# Shaping a minibinder against the edge of a Cas2 sheet

The edge of a β-sheet poses a double chemical problem. Its backbone needs precisely aligned hydrogen-bond partners, while the side chains around it, here a mixture of hydrophobic and charged groups, need neighbours of matching shape and polarity. The target was the CRISPR-associated endoribonuclease Cas2 from a Thermoprotei archaeon, and the binder was a 91-residue minibinder. All structures and outcomes described here came from prediction, and none was measured experimentally.

Target sequence: MSELKVIVVFDVPVECDWLRTEIRELLKDYGGIFLQYSVYELDLPEKILDRLLEKLEQKLKKCGGRIDVVKPCSRCLKKILVVDTTRL

Starting binder sequence: MSAEERSKVYLILARHLARKGVVDSREITRVRASSLREVALELHRRYGVLMLVQIPLSDGYIYAMHVRLRDGRERDFSTFVSFRDIERAAQ

Co-folded model of the target and the binder:
């Protein structure tokens, strides 16, 4: 059973900060690796990923928001750029 | 990515923040940036962006921004910007 590597990016309304916490915990329960604020990497079998996406969709119905799920190529992973303005 | 493209990305991201109510659209001005780091620093200086993430895709980028709002709350915003969006962005 092969696993799919995906990047999950989520954006929820400010009034629903509690939902951000729920999304983070759900992603961590599925073995999500923190890359940056609201950006997680997952490596899951397709059927497990499908279940996770259903749960994420249900959470979004509570308050709104969006979740982007992308399958990057290996070169694209190396080209993810992060700029932290607070460190310089 | 060229300096012109970076200037257009800056405008697109600033307008996205305006659409989300973070900034007044009349406050948005063009900038020149020699790097994505400079785009992020200007977004930080003017609009409170603490972190900018660029995720390349085959036909564009996903940008994710972590922002400190004027009332002190922190929020995440994300948007897809296609290569065509960058080409069509107004000067």
């Amino acid at each position: 059973m092969s696993e799919l590597k995906v990047i999950v990016v989520f954006d929820v309304p400010v009034e629903c900060d509690w939902l951000r916490t729920e999304i983070r915990e759900l992603l961590k329960d599925y073995g999500g690796i923190f890359l940056q604020y609201s950006v997680y990497e997952l490596d899951l079998p397709e059927k497990i990923l499908d279940r996770l996406l259903e749960k994420l969709e249900q959470k979004l119905k509570k308050c709104g928001g969006r979740i982007d799920v992308v399958k990057p190529c290996s070169r694209c992973l190396k080209k993810i750029l992060v700029v932290d303005t607070t460190r310089l | 990515m060229s300096a012109e493209e970076r200037s257009k990305v800056y405008l697109i991201l600033a307008r996205h923040l305006a659409r989300k109510g973070v900034v007044d659209s009349r406050e948005i001005t063009r900038v020149r940036a020699s790097s994505l780091r400079e785009v992020a620093l200007e977004l930080h200086r003017r609009y409170g962006v603490l972190m900018l993430v660029q995720i390349p895709l085959s036909d564009g980028y996903i940008y994710a921004m972590h922002v400190r709002l004027r009332d002190g709350r922190e929020r995440d915003f994300s948007t897809f910007v296609s290569f065509r969006d960058i080409e069509r962005a107004a000067q």

At the start, binder Leu50, Leu52 and Gln54 in strand 1 formed backbone hydrogen bonds with target Thr85, Val83 and Leu81. The binder's helix 2 covered the same stretch, while its strand 3 reached target Asp11, Arg20 and Tyr37. Each trial mutated the working design, meaning the best binder so far, and was compared with it.

## The face of the binder's sheet

In trial 1, M51S/S78Y improved predicted binding. Binder Met51, in strand 1, had rested against target Gln36, Tyr37, Val82 and Asp84, whereas the small serine hydrogen-bonded to Gln36. In strand 3, binder Ser78 had offered only a backbone hydrogen bond to target Asp11. Tyrosine lay against target Val9 and Phe10 and hydrogen-bonded to Arg66 and Asp68. A ring bearing a hydroxyl plausibly suited this partly greasy, partly charged patch, although neither mutation was tested alone. Both entered the working design.

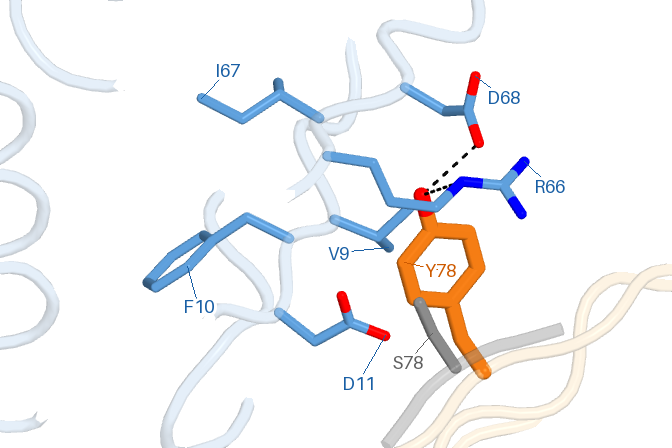
S78Y near target Val9, Phe10, Arg66 and Asp68, with the old side chain gray, the new one orange and target residues blue. These views use one predicted model apiece and draw its polar contacts as dashes; the text counts only contacts that most of the models share.

Trial 2, V53I/F77K, also gave a better predicted binder. Binder Val53, in strand 1, had touched target Gln36 and Val82, and isoleucine extended that reach to Leu35, Val39 and Ile80. In strand 3, binder Phe77 had lacked a steady partner, while lysine met target Asp11, though without a salt bridge. Fuller hydrophobic packing was a likely contributor, but the credit belonged to the pair, and both were kept.

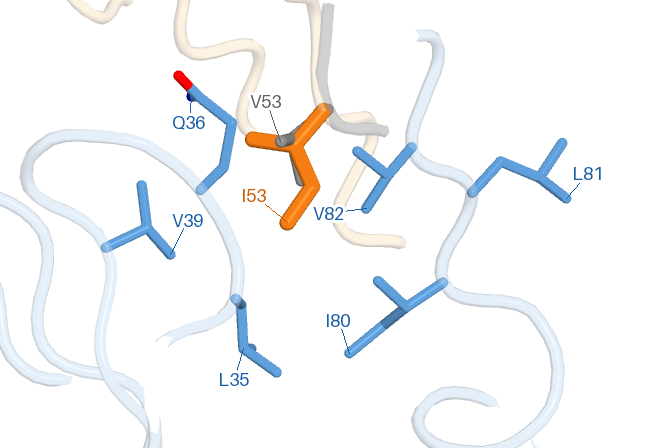
V53I among target Leu35, Gln36, Val39, Ile80 and Val82.

With S51R in trial 3, predicted binding was reduced. The binder's arginine gave up serine's hydrogen bond to target Gln36, instead bonding to the backbone of Leu35, touching Val82 and forming a salt bridge with Asp84. These attractive-looking contacts may not have repaid the cost of confining and desolvating a long, charged side chain. Serine stayed.

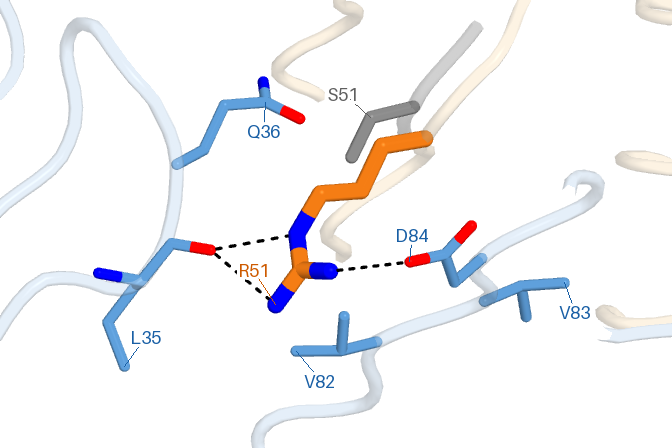
S51R beside target Leu35, Gln36, Val82 and Asp84.

## Helix 2 and the neighbouring strands

A40I, in trial 4, was predicted to diminish binding sharply. Binder Ala40, in helix 2, had sat against target Val83, and with isoleucine the complex could not be modelled reliably. The space probably fitted a methyl group but not a larger, branched side chain. The mutation was discarded.

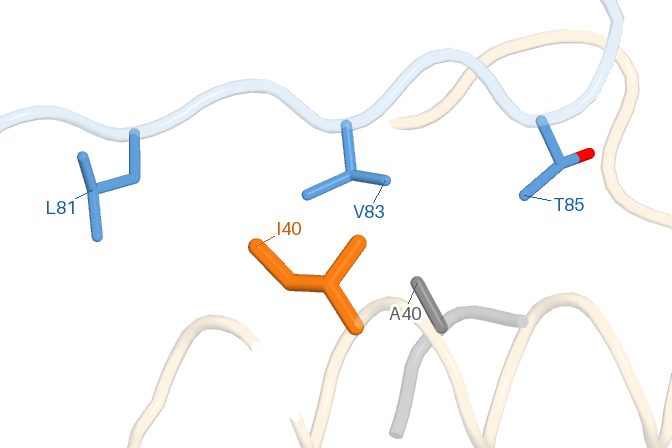
A40I laid onto the earlier design's pose, near target Leu81, Val83 and Thr85.

Trial 5 combined I55F/A64V and produced a much poorer predicted binder. Binder Ile55, in strand 1, had touched target Ile80, and the backbone of binder Ala64, in strand 2, had hydrogen-bonded to target Gln36. The variant had no dependable binding arrangement. Either enlargement could have crowded the interface, and neither was kept.

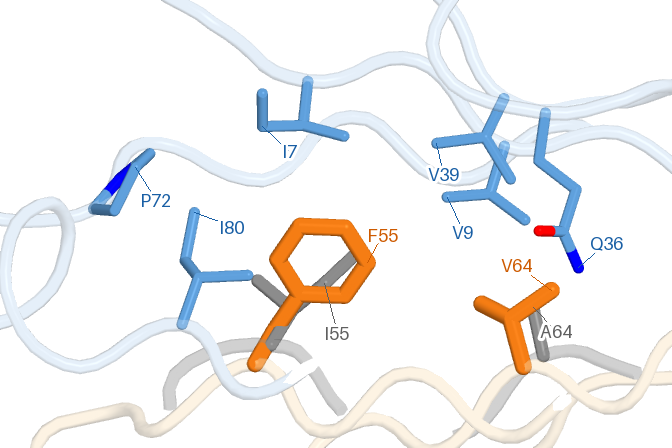
I55F/A64V with target Ile7, Val9, Gln36, Val39, Pro72 and Ile80.

Predicted binding was improved by M65A in trial 6. This strand 2 residue only grazed target Gln36, whether methionine or alanine. Elsewhere, binder Asp76 lost some close contact with target Arg20 but kept its salt bridge. The contacts did not explain the gain, which may have arisen within the binder's own fold. Ala65 joined the working design.

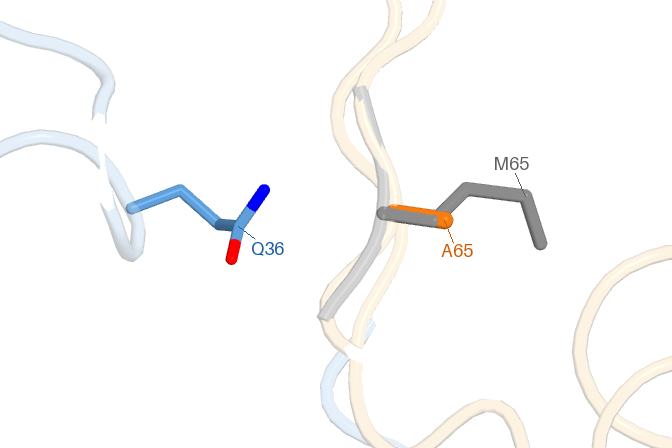
M65A near target Gln36.

## The paired strand and its surroundings

The S25P/L52W variant of trial 7 was expected to be a far weaker binder. Binder position 25, in a loop, had no steady target contact before or after. Trp52 preserved leucine's backbone pairing with target Val83 and added side-chain contact there, but binder Val49 lost its backbone hydrogen bond to target Thr85. The bulky ring may have disturbed the adjoining pairing. Both mutations were dropped.

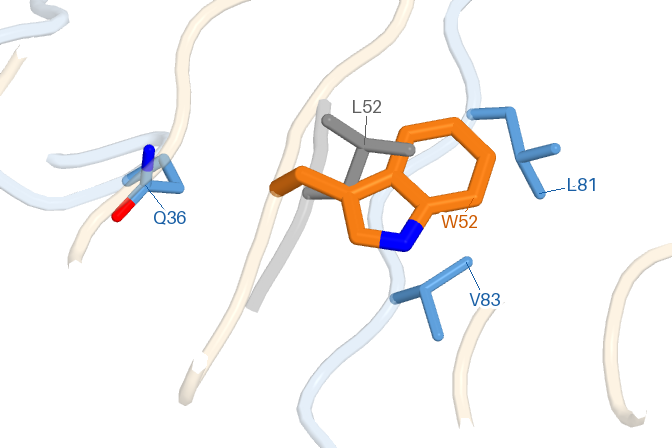
L52W near target Gln36, Leu81 and Val83.

In trial 8, R6Y/L52W left predicted binding essentially unchanged. Binder position 6, in helix 1, engaged the target with neither side chain, and Trp52 again kept the backbone pairing with target Val83. Binder Ser51 exchanged contact with target Gln36 for Asp84, while binder Tyr78 lost its hydrogen bond to the backbone of target Asp68. Tryptophan was tolerated in this combination, but the working design stayed as it was.

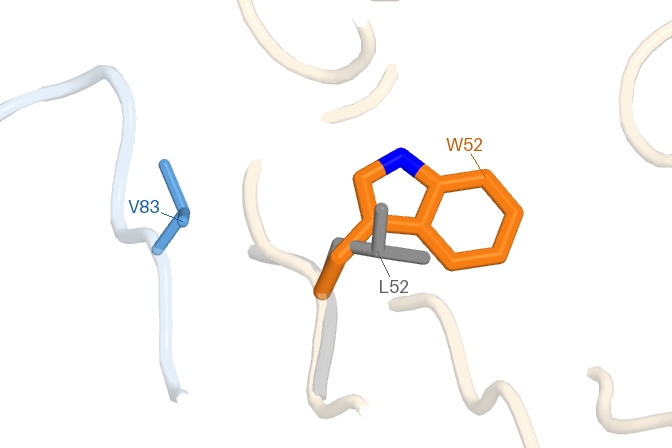
L52W beside target Val83.

V49R/I55H greatly reduced predicted binding in trial 9. Binder Val49, in the loop before strand 1, had bonded through its backbone to target Thr85, and binder Ile55 had met target Ile80. No trustworthy complex emerged. Both mutations replaced hydrocarbon with polar groups, and histidine may have been a poor neighbour for Ile80, though the effects could not be separated. Neither was retained.

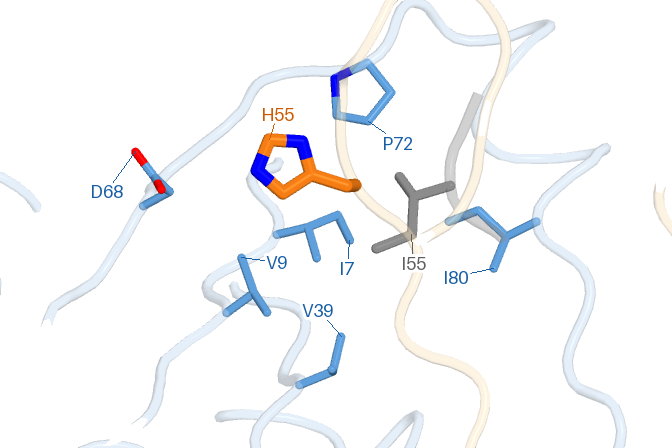
I55H laid onto the earlier design's pose, near target Val9, Val39, Pro72 and Ile80.

Trial 10 introduced R37P/L41E, a poorer predicted binder. Both helix 2 residues had touched target Leu88. Binder Pro37 met target Val83 instead, and binder Glu41 remained against Leu88. Proline can strain a helix, and a carboxylate is an awkward partner for leucine, so either could have contributed. The pair was set aside.

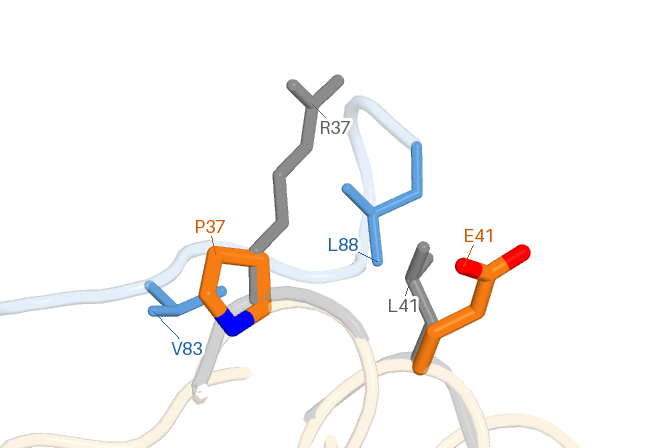
R37P/L41E near target Val83 and Leu88.

L52W alone, in trial 11, was predicted to diminish binding severely. Tryptophan maintained the backbone pairing and leaned on target Val83, but binder Ala40 lost contact with that valine and binder His44 lost its hydrogen bond to target Thr85. The ring may have competed with helix 2 for space. Any such penalty depended on context, since the same mutation had been tolerated alongside R6Y, for reasons the contacts did not reveal. Leucine remained.

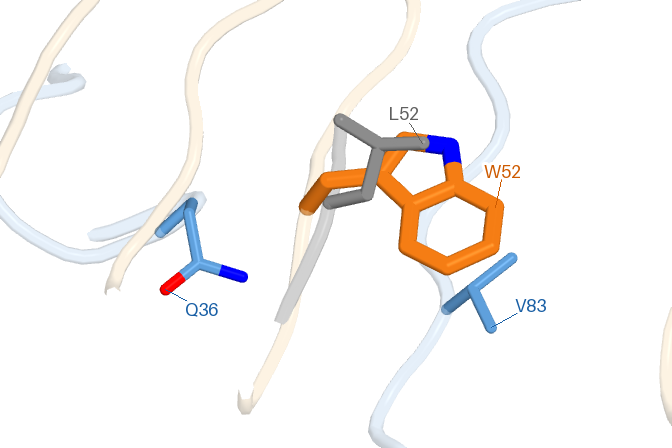
L52W with target Gln36 and Val83.

## The ends of strand 1 and the Tyr37 patch

Trial 12 tested P56W, which was expected to be a much weaker binder. Binder Pro56, late in strand 1, had nestled against target Cys76, Lys79 and Ile80. With tryptophan, the binder could not be placed with confidence. Proline's compact ring and constrained backbone probably suited this corner, and it was retained.

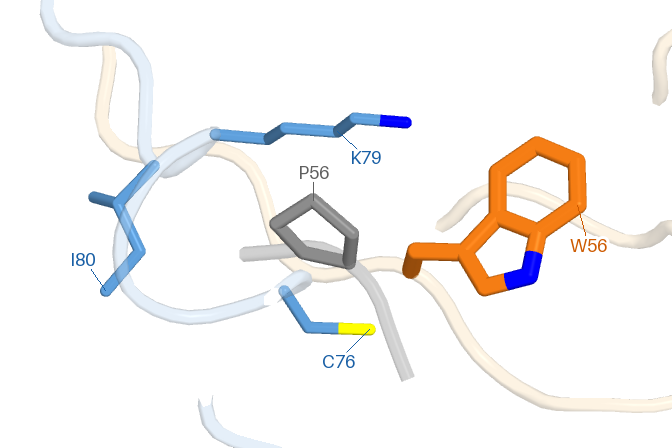
P56W laid onto the earlier design's pose, beside target Cys76, Lys79 and Ile80.

Predicted binding fell steeply with Q54W/H66L in trial 13. Binder Trp54 kept glutamine's backbone pairing with target Leu81 and added side-chain contact. In strand 2, however, leucine lost the contact that binder His66 had made with target Tyr37. The binder shifted, drawing its Leu57 and Ile62 off target Val70 and bringing its Arg15 near the like-charged target Arg66. That rearrangement seemingly outweighed the local gain, and the pair was rejected.

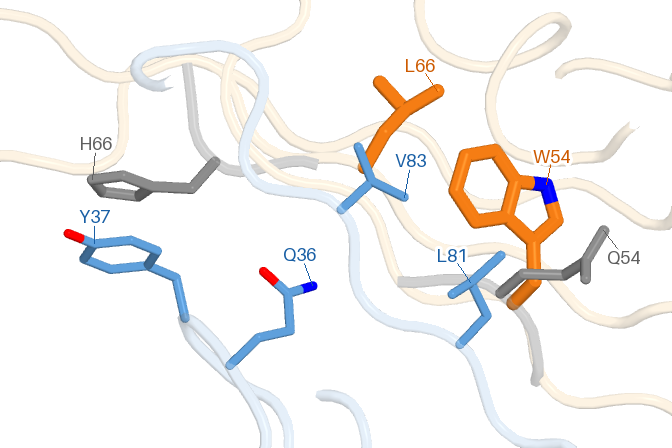
Q54W/H66L near target Gln36, Tyr37, Leu81 and Val83.

L52A/H66T, in trial 14, made a far poorer predicted binder. Binder Leu52 had paired with target Val83 and binder His66 had touched target Tyr37, but the variant yielded no reliable complex. Trimming leucine may have removed support for strand 1, and threonine may have been a poor substitute for a ring beside tyrosine. Neither was adopted.

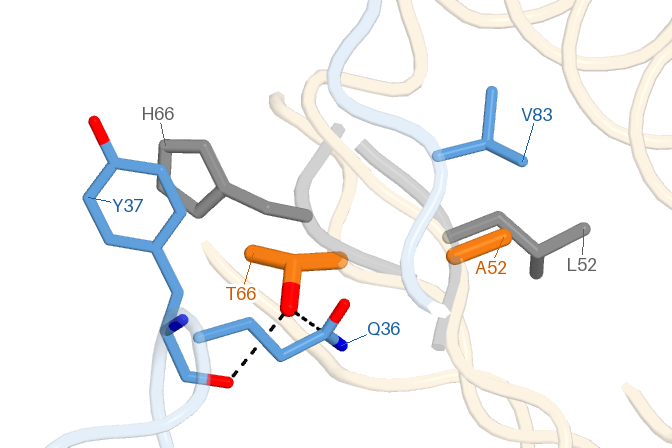
L52A/H66T near target Gln36, Tyr37 and Val83.

In trial 15, L50M/E74D strongly reduced predicted binding. Binder Met50 preserved leucine's backbone bonds to target Thr85 and also touched Thr86. In strand 3, binder Glu74 had just brushed target Arg20, while the shorter aspartate had no steady partner. The binder moved, its Asp76 lost both the salt bridge to target Arg20 and contact with Tyr37, and its Arg15 approached target Arg66. These electrostatic changes offered a plausible explanation, though which mutation caused them was unclear. Both were discarded.

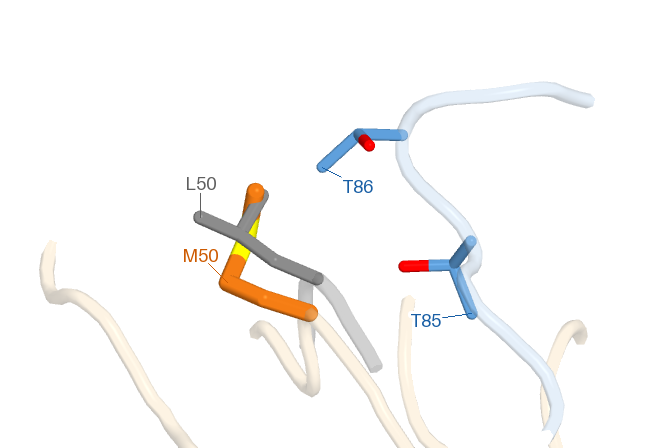
L50M beside target Thr85 and Thr86.

Trial 16, H44A/P56W, was expected to bind far more weakly. Alanine removed the helix 2 side chain that had hydrogen-bonded to target Thr85, and tryptophan again replaced the proline beside target Cys76, Lys79 and Ile80. No credible arrangement resulted, and the pair was dropped. Because P56W had been enough to do this alone, little could be learned about binder His44.

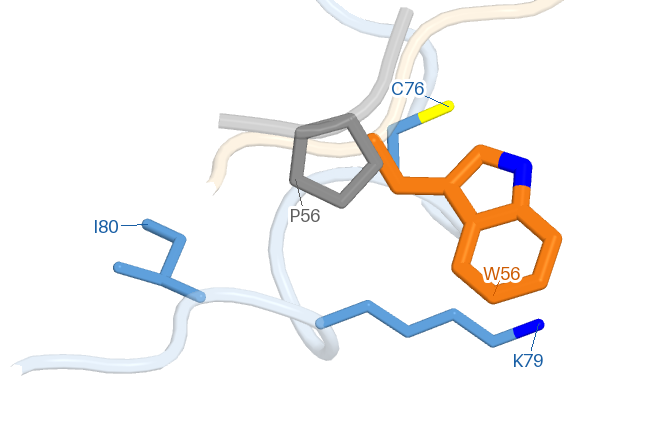
P56W near target Cys76, Lys79 and Ile80.

R37E/I53V was predicted to diminish binding in trial 17. Binder residue 37 reversed its charge and moved from target Leu88 to Val83. Returning to valine at binder position 53 forfeited contact with target Leu35, Val39 and Ile80. This agreed with trial 2 in suggesting a benefit from isoleucine, although again it was not isolated. The working design stood.

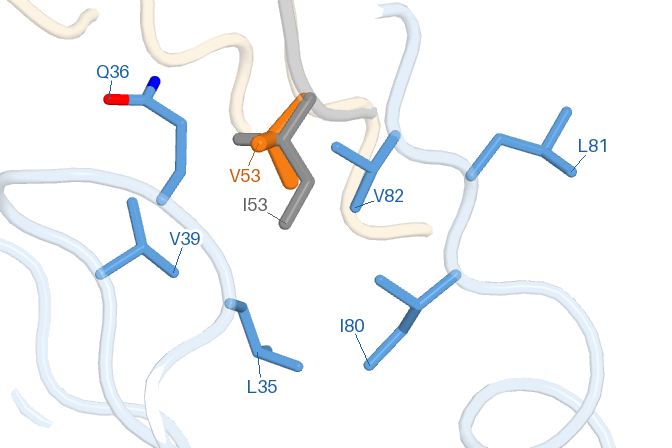
I53V among target Leu35, Gln36, Val39, Ile80 and Val82.

With P56V/A64V in trial 18, predicted binding was greatly reduced. Binder Pro56 had fitted against target Cys76, Lys79 and Ile80, and binder Ala64 had bonded through its backbone to target Gln36. The variant could not be positioned reliably. Losing proline's constraint or crowding position 64 could each have been responsible, and neither mutation was kept.

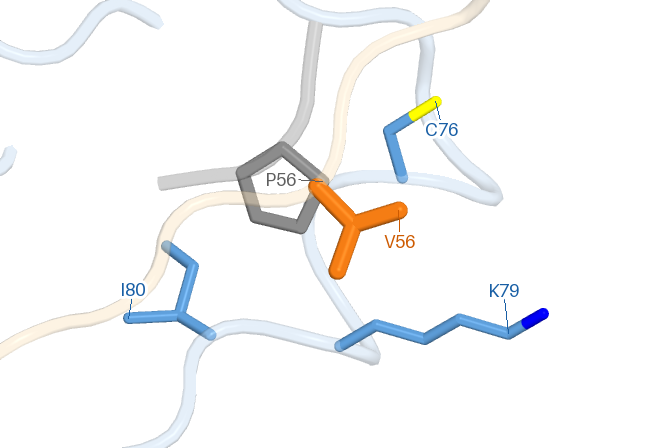
P56V beside target Cys76, Lys79 and Ile80.

## What this target wants from a binder

The best design overall came from trial 6 and carried M51S/V53I/M65A/F77K/S78Y. It was a far better predicted binder than the starting sequence, with a confidently modelled interface.

Final binder sequence: MSAEERSKVYLILARHLARKGVVDSREITRVRASSLREVALELHRRYGVLSLIQIPLSDGYIYAAHVRLRDGRERDKYTFVSFRDIERAAQ

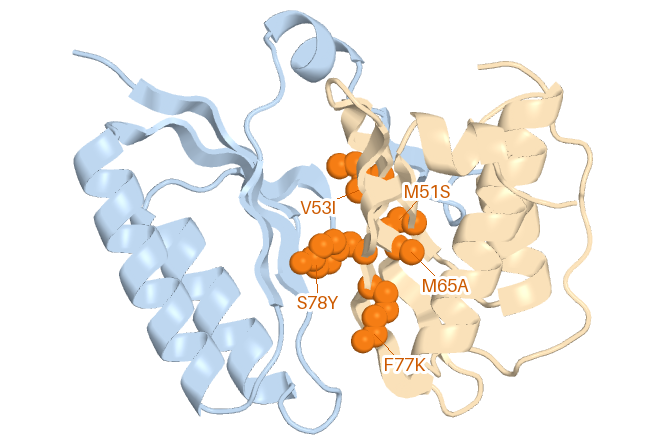
The whole final complex, with the target pale blue, the binder pale orange and side chains that differ from the start as orange spheres.

The predictions favored a binder that paired its residues 50, 52 and 54 with the backbone of target Thr85, Val83 and Leu81, and flanked that pairing with closely fitting side chains. Single mutations gave the clearest evidence, favoring a small alanine at binder position 40, serine over arginine at 51, leucine over tryptophan at 52, proline over tryptophan at 56 and alanine over methionine at 65.

Combined mutations suggested further preferences. These were aliphatic Ile53 and Ile55 against the hydrophobic surface around target Ile80, a small Ala64, the His66 ring beside target Tyr37, and Tyr78 spanning the nonpolar and charged patch around target Val9, Arg66 and Asp68. The best design also retained the hydrogen bond from its His44 to target Thr85 and the salt bridge from its Asp76 to target Arg20.

The predictions generally disfavored added bulk near the paired strand, replacement of binder Pro56, and shifts that brought binder Arg15 toward target Arg66. A new contact, even a salt bridge, did not by itself make a better predicted binder.